User: What surface does this nanobody cover on its target, a YodL-like protein from Bacillaceae?
Target: MLKSKRLSWSALRKKDYEIALFQTEHPRDRKGYRMVYRGIINAESHFDVVTKVFKMFNIKDLIPKNYQGRTVMSGDIIMIVDHYEKKRYYRLQSGGWTEVNRLHVC
Starting nanobody: EVQLQESGGGLVQAGGSLRLSCAASGSIASFYRMGWYRQAPGKQREVVAVIYSDGTTNYVDSVKGRFTISRDNAKNTVYLQMNSLKPEDTAVYYCNVRKGILSDDSEWGKGTLVTVSS

Predicted starting complex, target first:
Amino acid sequence: MLKSKRLSWSALRKKDYEIALFQTEHPRDRKGYRMVYRGIINAESHFDVVTKVFKMFNIKDLIPKNYQGRTVMSGDIIMIVDHYEKKRYYRLQSGGWTEVNRLHVC
Amino acid sequence: EVQLQESGGGLVQAGGSLRLSCAASGSIASFYRMGWYRQAPGKQREVVAVIYSDGTTNYVDSVKGRFTISRDNAKNTVYLQMNSLKPEDTAVYYCNVRKGILSDDSEWGKGTLVTVSS
């Protein structure tokens, strides 16, 4: 049986996403979000982006040196900038990340 | 609204340098974020480098250490200094602005072609 060599579909789909992380002053607050991090994440999907950001801010050795926020936990919001400056917002909740409206970060 | 015009593209051998300019038709001092994107043949337009109003920058990994984004508010211009160019940097490069932190509106330039030959 011959096996063809192909580029990984994941590698072909990976893109660089500009992101921003928003946190409130207290974890239970529903308003008063502040931007606490901006960066670029190489990922294959928005789900992959939020998963990577969660790991980055919950694994001590991965936390950026200049980071002034808390670990990523329920209530936090990630803004993802897609191609052509389209922006989507995701809030962490008990069941995982849920898309929310940009007004939640105002 | 503001119009953006890129310049400085061209044909360059691998290892060479180019400096792209993005001239704005109006003041850029109040813009929250400006950036450079590129679109290679057959691919989606993707971010390369961004500069924010506080002067901080972010780069994609493939250009870190080789490209530098900067801006000159007095000239209403954003620059992309591209060093150690590789064939895979071949693309149309676009300038883009985001006026406010959460703005859904963006302004794009018309693009400038960079071709890097081996």
């Amino acid at each position: 049986m011959l096996k063809s060599k192909r580029l990984s579909w994941s590698a072909l789909r990976k893109k660089d996403y500009e992101i921003a992380l928003f946190q409130t002053e207290h974890p239970r607050d529903r308003k008063g979000y502040r931007m606490v991090y901006r960066g670029i994440i190489n990922a294959e999907s928005h789900f992959d982006v939020v998963t990577k950001v969660f790991k980055m801010f919950n694994i001590k050795d991965l936390i950026p040196k200049n980071y002034q926020g808390r670990t990523v936990m329920s209530g936090d919001i990630i803004m993802i900038v897609d191609h052509y400056e389209k922006k989507r917002y995701y809030r962490l909740q008990s069941g995982g990340w849920t898309e929310v409206n940009r007004l939640h970060v105002c | 609204e503001v119009q953006l015009q890129e310049s400085g593209g061209g044909l360059v051998q691998a290892g060479g340098s180019l400096r792209l300019s993005c001239a704005a038709s109006g003041s850029i001092a109040s813009f929250y974020r400006m950036g450079w994107y590129r679109q290679a043949p057959g691919k989606q337009r993707e971010v390369v480098a961004v500069i924010y109003s506080d002067g901080t920058t972010n780069y994609v990994d493939s250009v870190k250490g080789r490209f530098t984004i900067s801006r000159d508010n007095a000239k209403n211009t954003v620059y992309l200094q591209m060093n150690s160019l590789k064939p895979e940097d071949t693309a149309v490069y676009y300038c883009n602005v985001r006026k406010g932190i959460l703005s859904d509106d963006s302004e794009w330039g018309k693009g400038t072609l960079v071709t890097v030959s081996s």

Model: It covers mostly strands, including the target's acidic Glu18 and Glu85, basic Arg38 and Lys87, and nonpolar Phe22 and Ile40. Numbering is sequential along each chain, not an antibody scheme. All structures and binding effects here come from computation, not measurement.

User: The binder's Asp104, in CDR3, forms a salt bridge with the target's Arg102. What does D104L do?

Model: It is expected to reduce affinity greatly. No reliable binding arrangement emerges, so losing the charge pair is only a plausible cause.

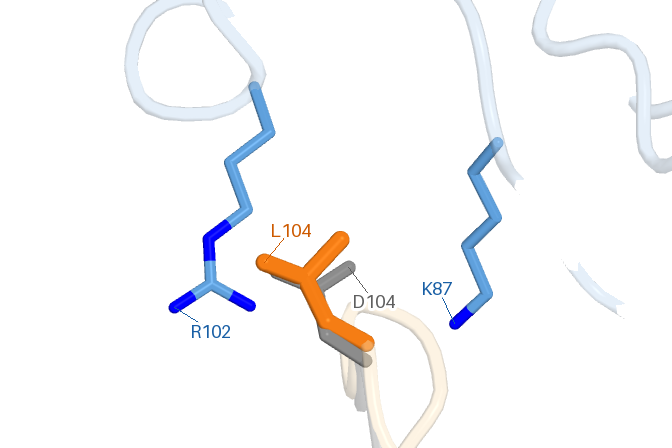
D104L near the target's Lys87 and Arg102, with the old side chain gray, the new orange and target residues blue. Each close-up shows one of several predicted models, with close polar atoms joined by dashes; a bond that most other predictions lack is treated as absent in the text.

User: What about V50I, N58L and I101W together? In CDR2, Val50 grazes the target's Glu18 and Asn58 touches Ile40; in CDR3, Ile101 brushes Met35 and Met79.

Model: Expected affinity is essentially unchanged, so the parent stays. Ile50 meets Glu18, Leu58 adds Gly39, and Trp101 contacts Phe22, Met35, Val105 and Lys87. Two lost hydrogen bonds to Arg38 may offset these gains.

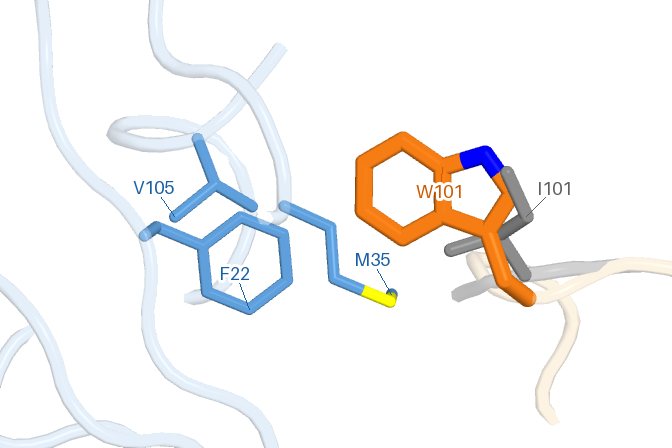
I101W with the target's Phe22, Met35 and Val105.

User: Tyr32 in CDR1 hydrogen-bonds to the target's Arg38. How does Y32R fare?

Model: A large reduction in affinity is expected. Arg32 finds no stable partner, probably because it trades a hydrogen bond for a positive charge near another arginine.

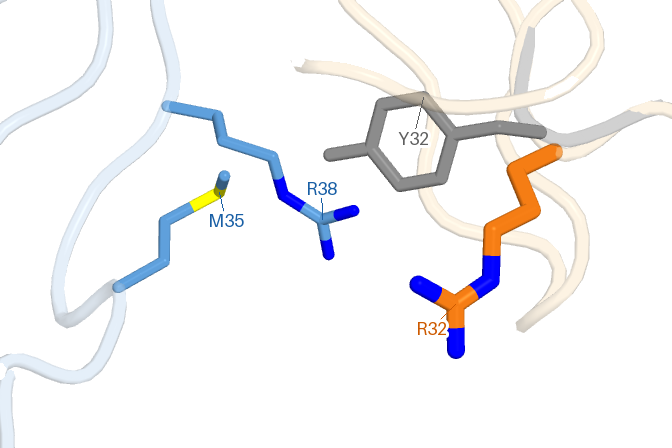
Y32R beside the target's Met35 and Arg38.

User: And N58L with L102D and S106T? Asn58 touches the target's Ile40; in CDR3, Leu102 contacts Phe22, Tyr89 and Val105, and Ser106 touches Glu85.

Model: This design is expected to enhance affinity and becomes the parent. Leu58 spreads across Arg38, Gly39 and Ile40, Asp102 retains Tyr89, and Thr106 stays against Glu85. Broader packing at 58 and an acid near the target's basic residues may help, but the mutations' shares cannot be separated.

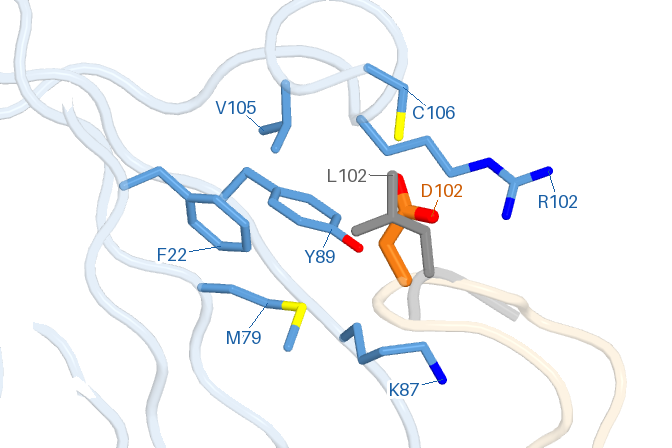
L102D among the target's Phe22, Tyr89, Arg102 and Val105.

User: Val50 only skims the target's Glu18. What happens with V50G?

Model: The mutation is expected to enhance affinity and is carried forward. Gly50 has no lasting target contact, but the binder's Tyr37 now rests against Glu85 and Asn96 hydrogen-bonds to it, while Val60 leaves Ile40. Removing the side chain may let its neighbours settle around Glu85.

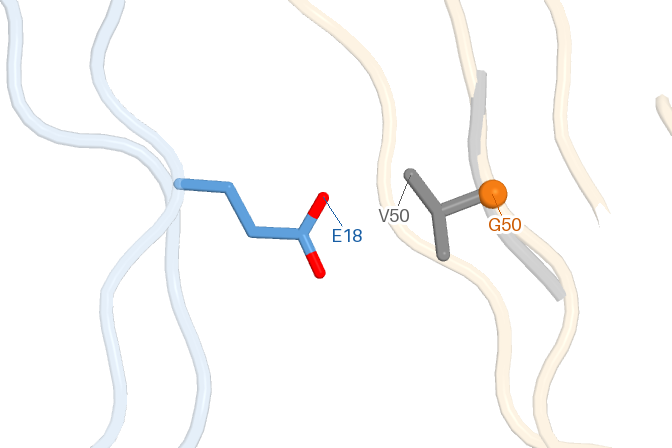
V50G near the target's Glu18.

User: In this parent, Ile101 touches the target's Phe22. What about I101W alone?

Model: Enhanced affinity is expected, and Trp101 joins the parent. It contacts Phe22, Met79, Tyr89 and Val105, so its broad ring probably covers a hydrophobic patch that isoleucine only partly reaches.

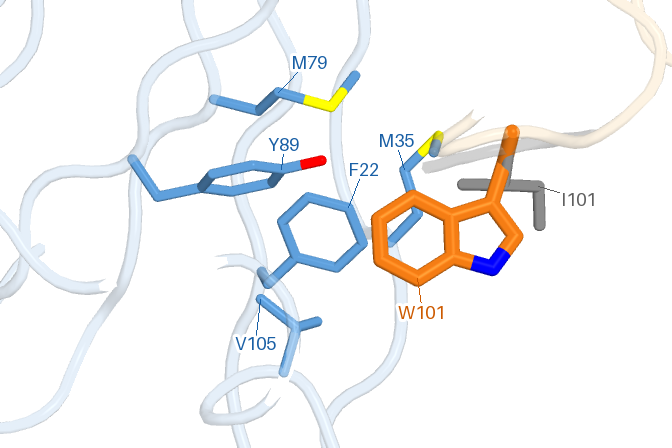
I101W with the target's Phe22, Met79, Tyr89 and Val105.

User: With Trp101 against those four residues, what does W101R do?

Model: It is expected to reduce affinity. Arg101 touches Phe22 and Met35 and hydrogen-bonds to Val105's backbone, but loses Met79 and Tyr89. A flexible, charged chain seems a poor replacement for the ring.

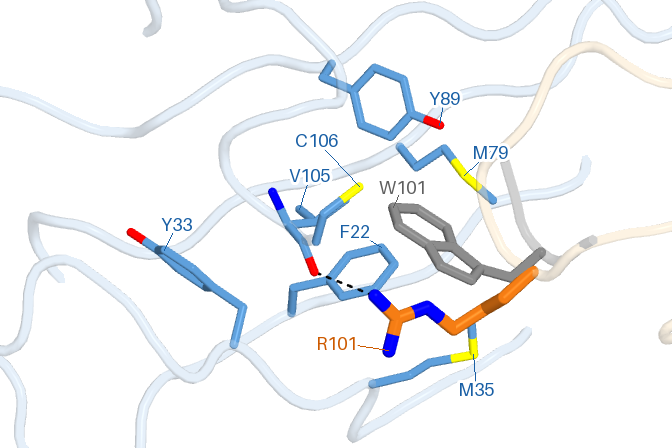
W101R with the target's Phe22, Met35, Tyr89 and Val105.

User: And W101L, at the same patch?

Model: Here too, reduced affinity is expected. Leu101 reaches only Phe22 and Met35, suggesting that this position needs breadth as well as hydrophobicity.

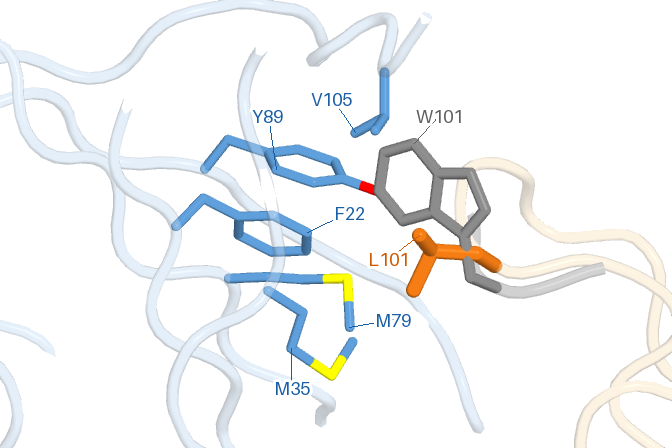
W101L with the target's Phe22, Met35, Met79 and Tyr89.

User: Tyr52 in CDR2 hydrogen-bonds to the target's Glu18 and lies against Arg38. What about Y52P?

Model: That is expected to reduce affinity sharply. Pro52 still touches Arg38 but cannot bond to Glu18, and the binder's Thr56 loses its hydrogen bond to Arg38. Proline may also distort the loop.

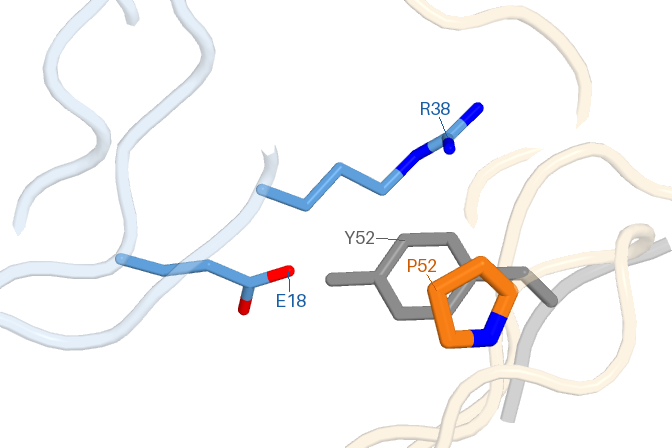
Y52P with the target's Glu18 and Arg38.

User: Arg98 in CDR3 forms salt bridges with the target's Glu18 and Glu85, yet lies against the like-charged Lys87. How does R98L do?

Model: Expect a steep reduction in affinity. Leu98 merely grazes Lys87. Both bridges go, as do the bonds from the binder's Arg33 and Tyr37 to Glu85, so Arg98 appears to support a network worth more than any repulsion costs.

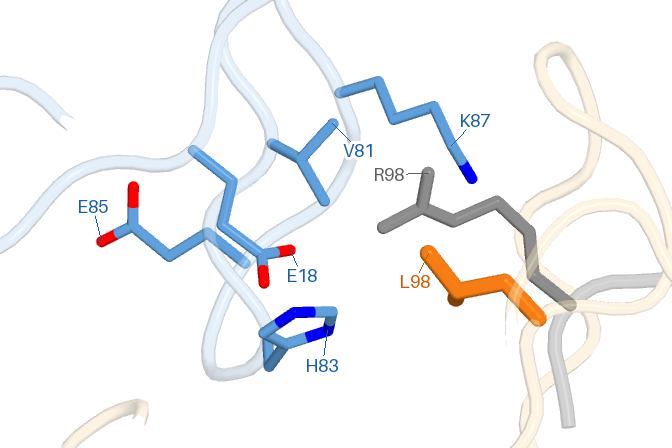
R98L with the target's Glu18, Glu85 and Lys87.

User: What if R98Y replaces that bridging arginine?

Model: The design is expected to reduce affinity greatly. Tyr98 lies against the target's Val81 and Lys87, but Arg33 and Tyr37 again lose their bonds to Glu85. Aromatic packing apparently cannot replace the charge.

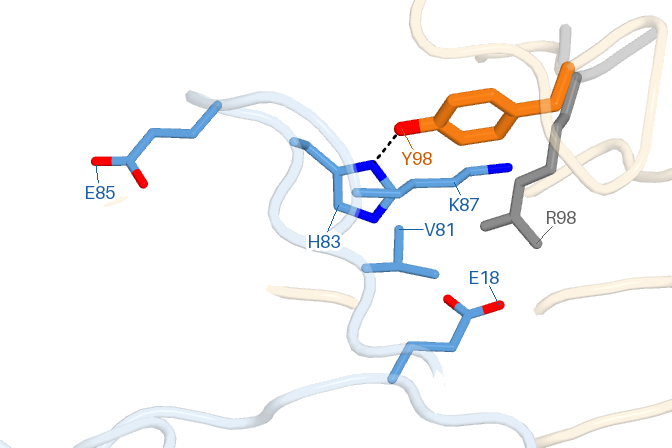
R98Y with the target's Glu18, Val81, Glu85 and Lys87.

User: Consider Y32E, L58F and W101F. Tyr32 contacts the target's Met35 and Arg38, Leu58 spans Arg38 to Ile40, and Trp101 covers the hydrophobic patch.

Model: Together they are expected to reduce affinity severely. Glu32 only brushes its partners, forming no salt bridge with Arg38. Phe58 contacts Glu18 and Ile40, while Phe101 touches Met35, Met79 and Tyr89's backbone but misses Phe22 and Val105. Any of these shifts could contribute.

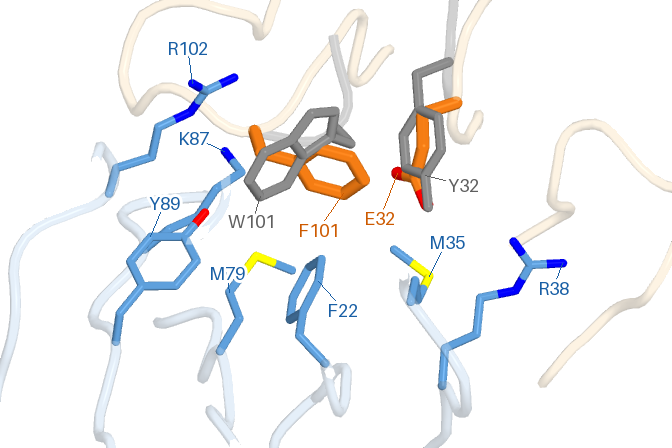
W101F and Y32E with the target's Phe22, Met35, Arg38, Met79 and Tyr89.

User: The binder's Asp102 now rests against the target's Arg102. What does reverting it with D102L do?

Model: The reversion is expected to reduce affinity. Leu102 makes a backbone hydrogen bond with the target's Arg102 and touches Val105 and Cys106, but Trp101 loses Met79, Tyr89 and Val105. The two hydrophobic neighbours may compete for space.

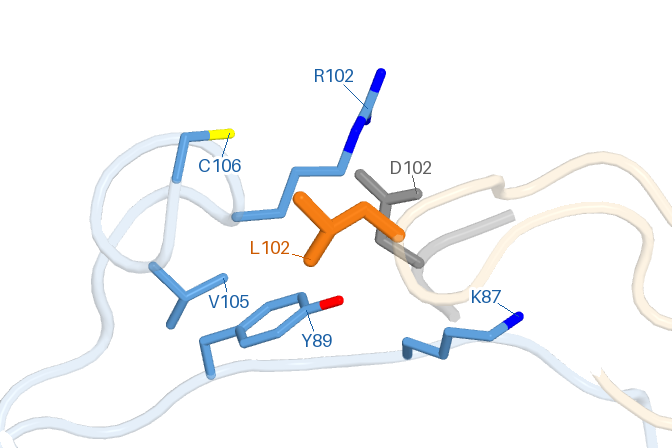
D102L with the target's Arg102, Val105 and Cys106.

User: What about R33H, N96R and W101L? Arg33 in CDR1 bridges the target's Glu18 and Glu85, Asn96 in CDR3 hydrogen-bonds to Glu85, and Trp101 sits on its patch.

Model: A major reduction in affinity is expected, with no dependable model of the complex. W101L is already unfavorable alone, and disturbing the glutamates' partners may add to that.

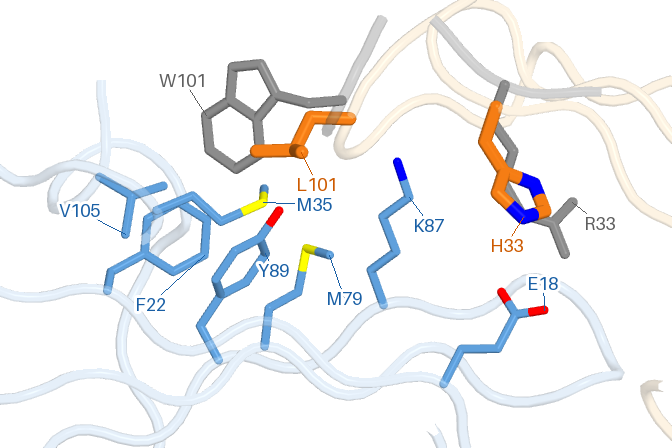
W101L and R33H with the target's Glu18, Phe22, Met79 and Tyr89.

User: R98M puts a similarly long chain where Arg98 bridges the two glutamates. What follows?

Model: It is expected to reduce affinity heavily. Met98 contacts only the target's Val81, and Arg33 loses its bridge to Glu85. Length without charge seems insufficient.

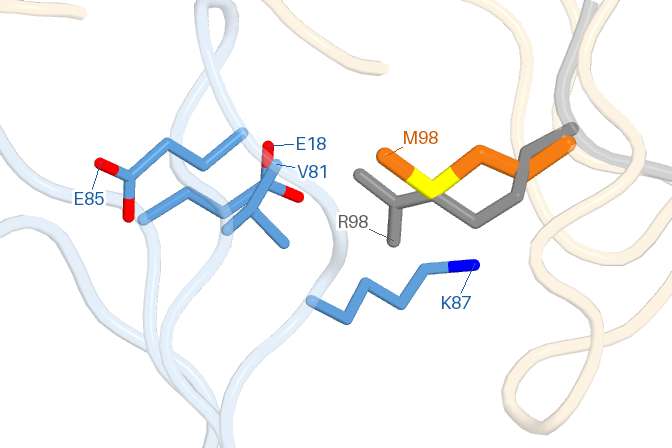
R98M with the target's Glu18, Val81 and Glu85.

User: And D102F, where the binder's aspartate meets the target's Arg102?

Model: The expected reduction in affinity is large. Phe102 touches Cys106 instead, and Trp101 loses Met79 and Tyr89. As with leucine, a hydrophobic neighbour appears to displace the tryptophan.

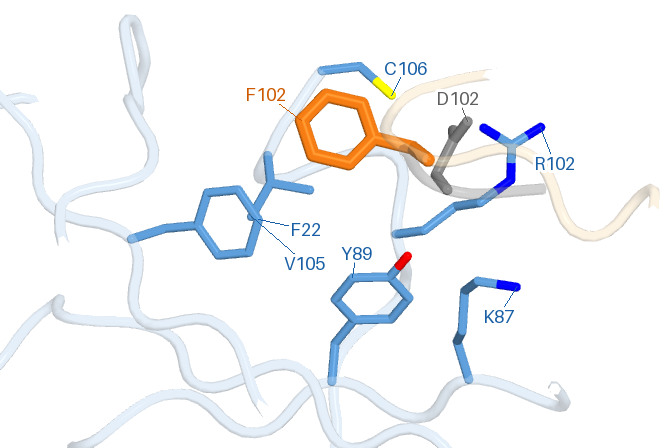
D102F with the target's Tyr89, Arg102 and Cys106.

User: How about Y52F, Y59L and R98T? Tyr52 contacts the target's Glu18 and Arg38, Tyr59 in CDR2 grazes Ile40, and Arg98 bridges Glu18 and Glu85.

Model: This combination is expected to reduce affinity. Phe52 keeps Arg38 but lacks the hydroxyl for Glu18, Leu59 still skims Ile40, and Thr98 only brushes Lys87. The lost bonds to the glutamates probably matter, though the contacts do not explain why the drop is milder than with the single mutations at 98.

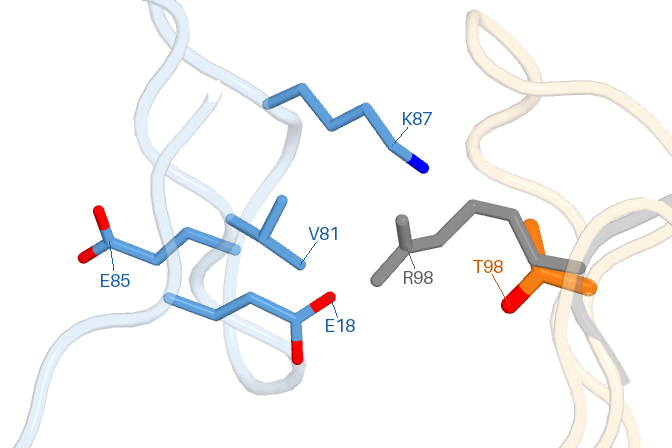
R98T with the target's Glu18, Val81, Glu85 and Lys87.

User: Which design is best overall, and what does this target want?

Model: The best carries V50G, N58L, I101W, L102D and S106T. Its modelled interface is confident, and it is expected to enhance affinity greatly over the start.
Final nanobody: EVQLQESGGGLVQAGGSLRLSCAASGSIASFYRMGWYRQAPGKQREVVAGIYSDGTTLYVDSVKGRFTISRDNAKNTVYLQMNSLKPEDTAVYYCNVRKGWDSDDTEWGKGTLVTVSS

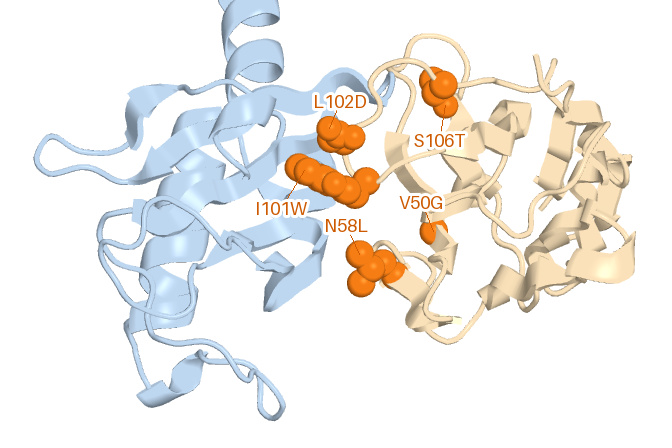
The final complex, with the target pale blue, the binder pale orange and side chains differing from the start as orange spheres.

The predictions favor positive charge facing the target's Glu18 and Glu85, supplied by the binder's Arg98 and Arg33 and supported by hydrogen bonds from Tyr37, Tyr52 and Asn96. The target's Arg38 is held by Tyr32, Asp54 and Thr56. Its Phe22, Met79, Tyr89 and Val105 patch suits tryptophan at binder position 101, with aspartates at 102 and 104 and glycine at 50. Leu58 and Thr106 are compatible, though neither is tested alone.

They disfavor uncharged residues at 98, arginine at 32, proline at 52, leucine or arginine at 101, and hydrophobic replacements for either CDR3 aspartate.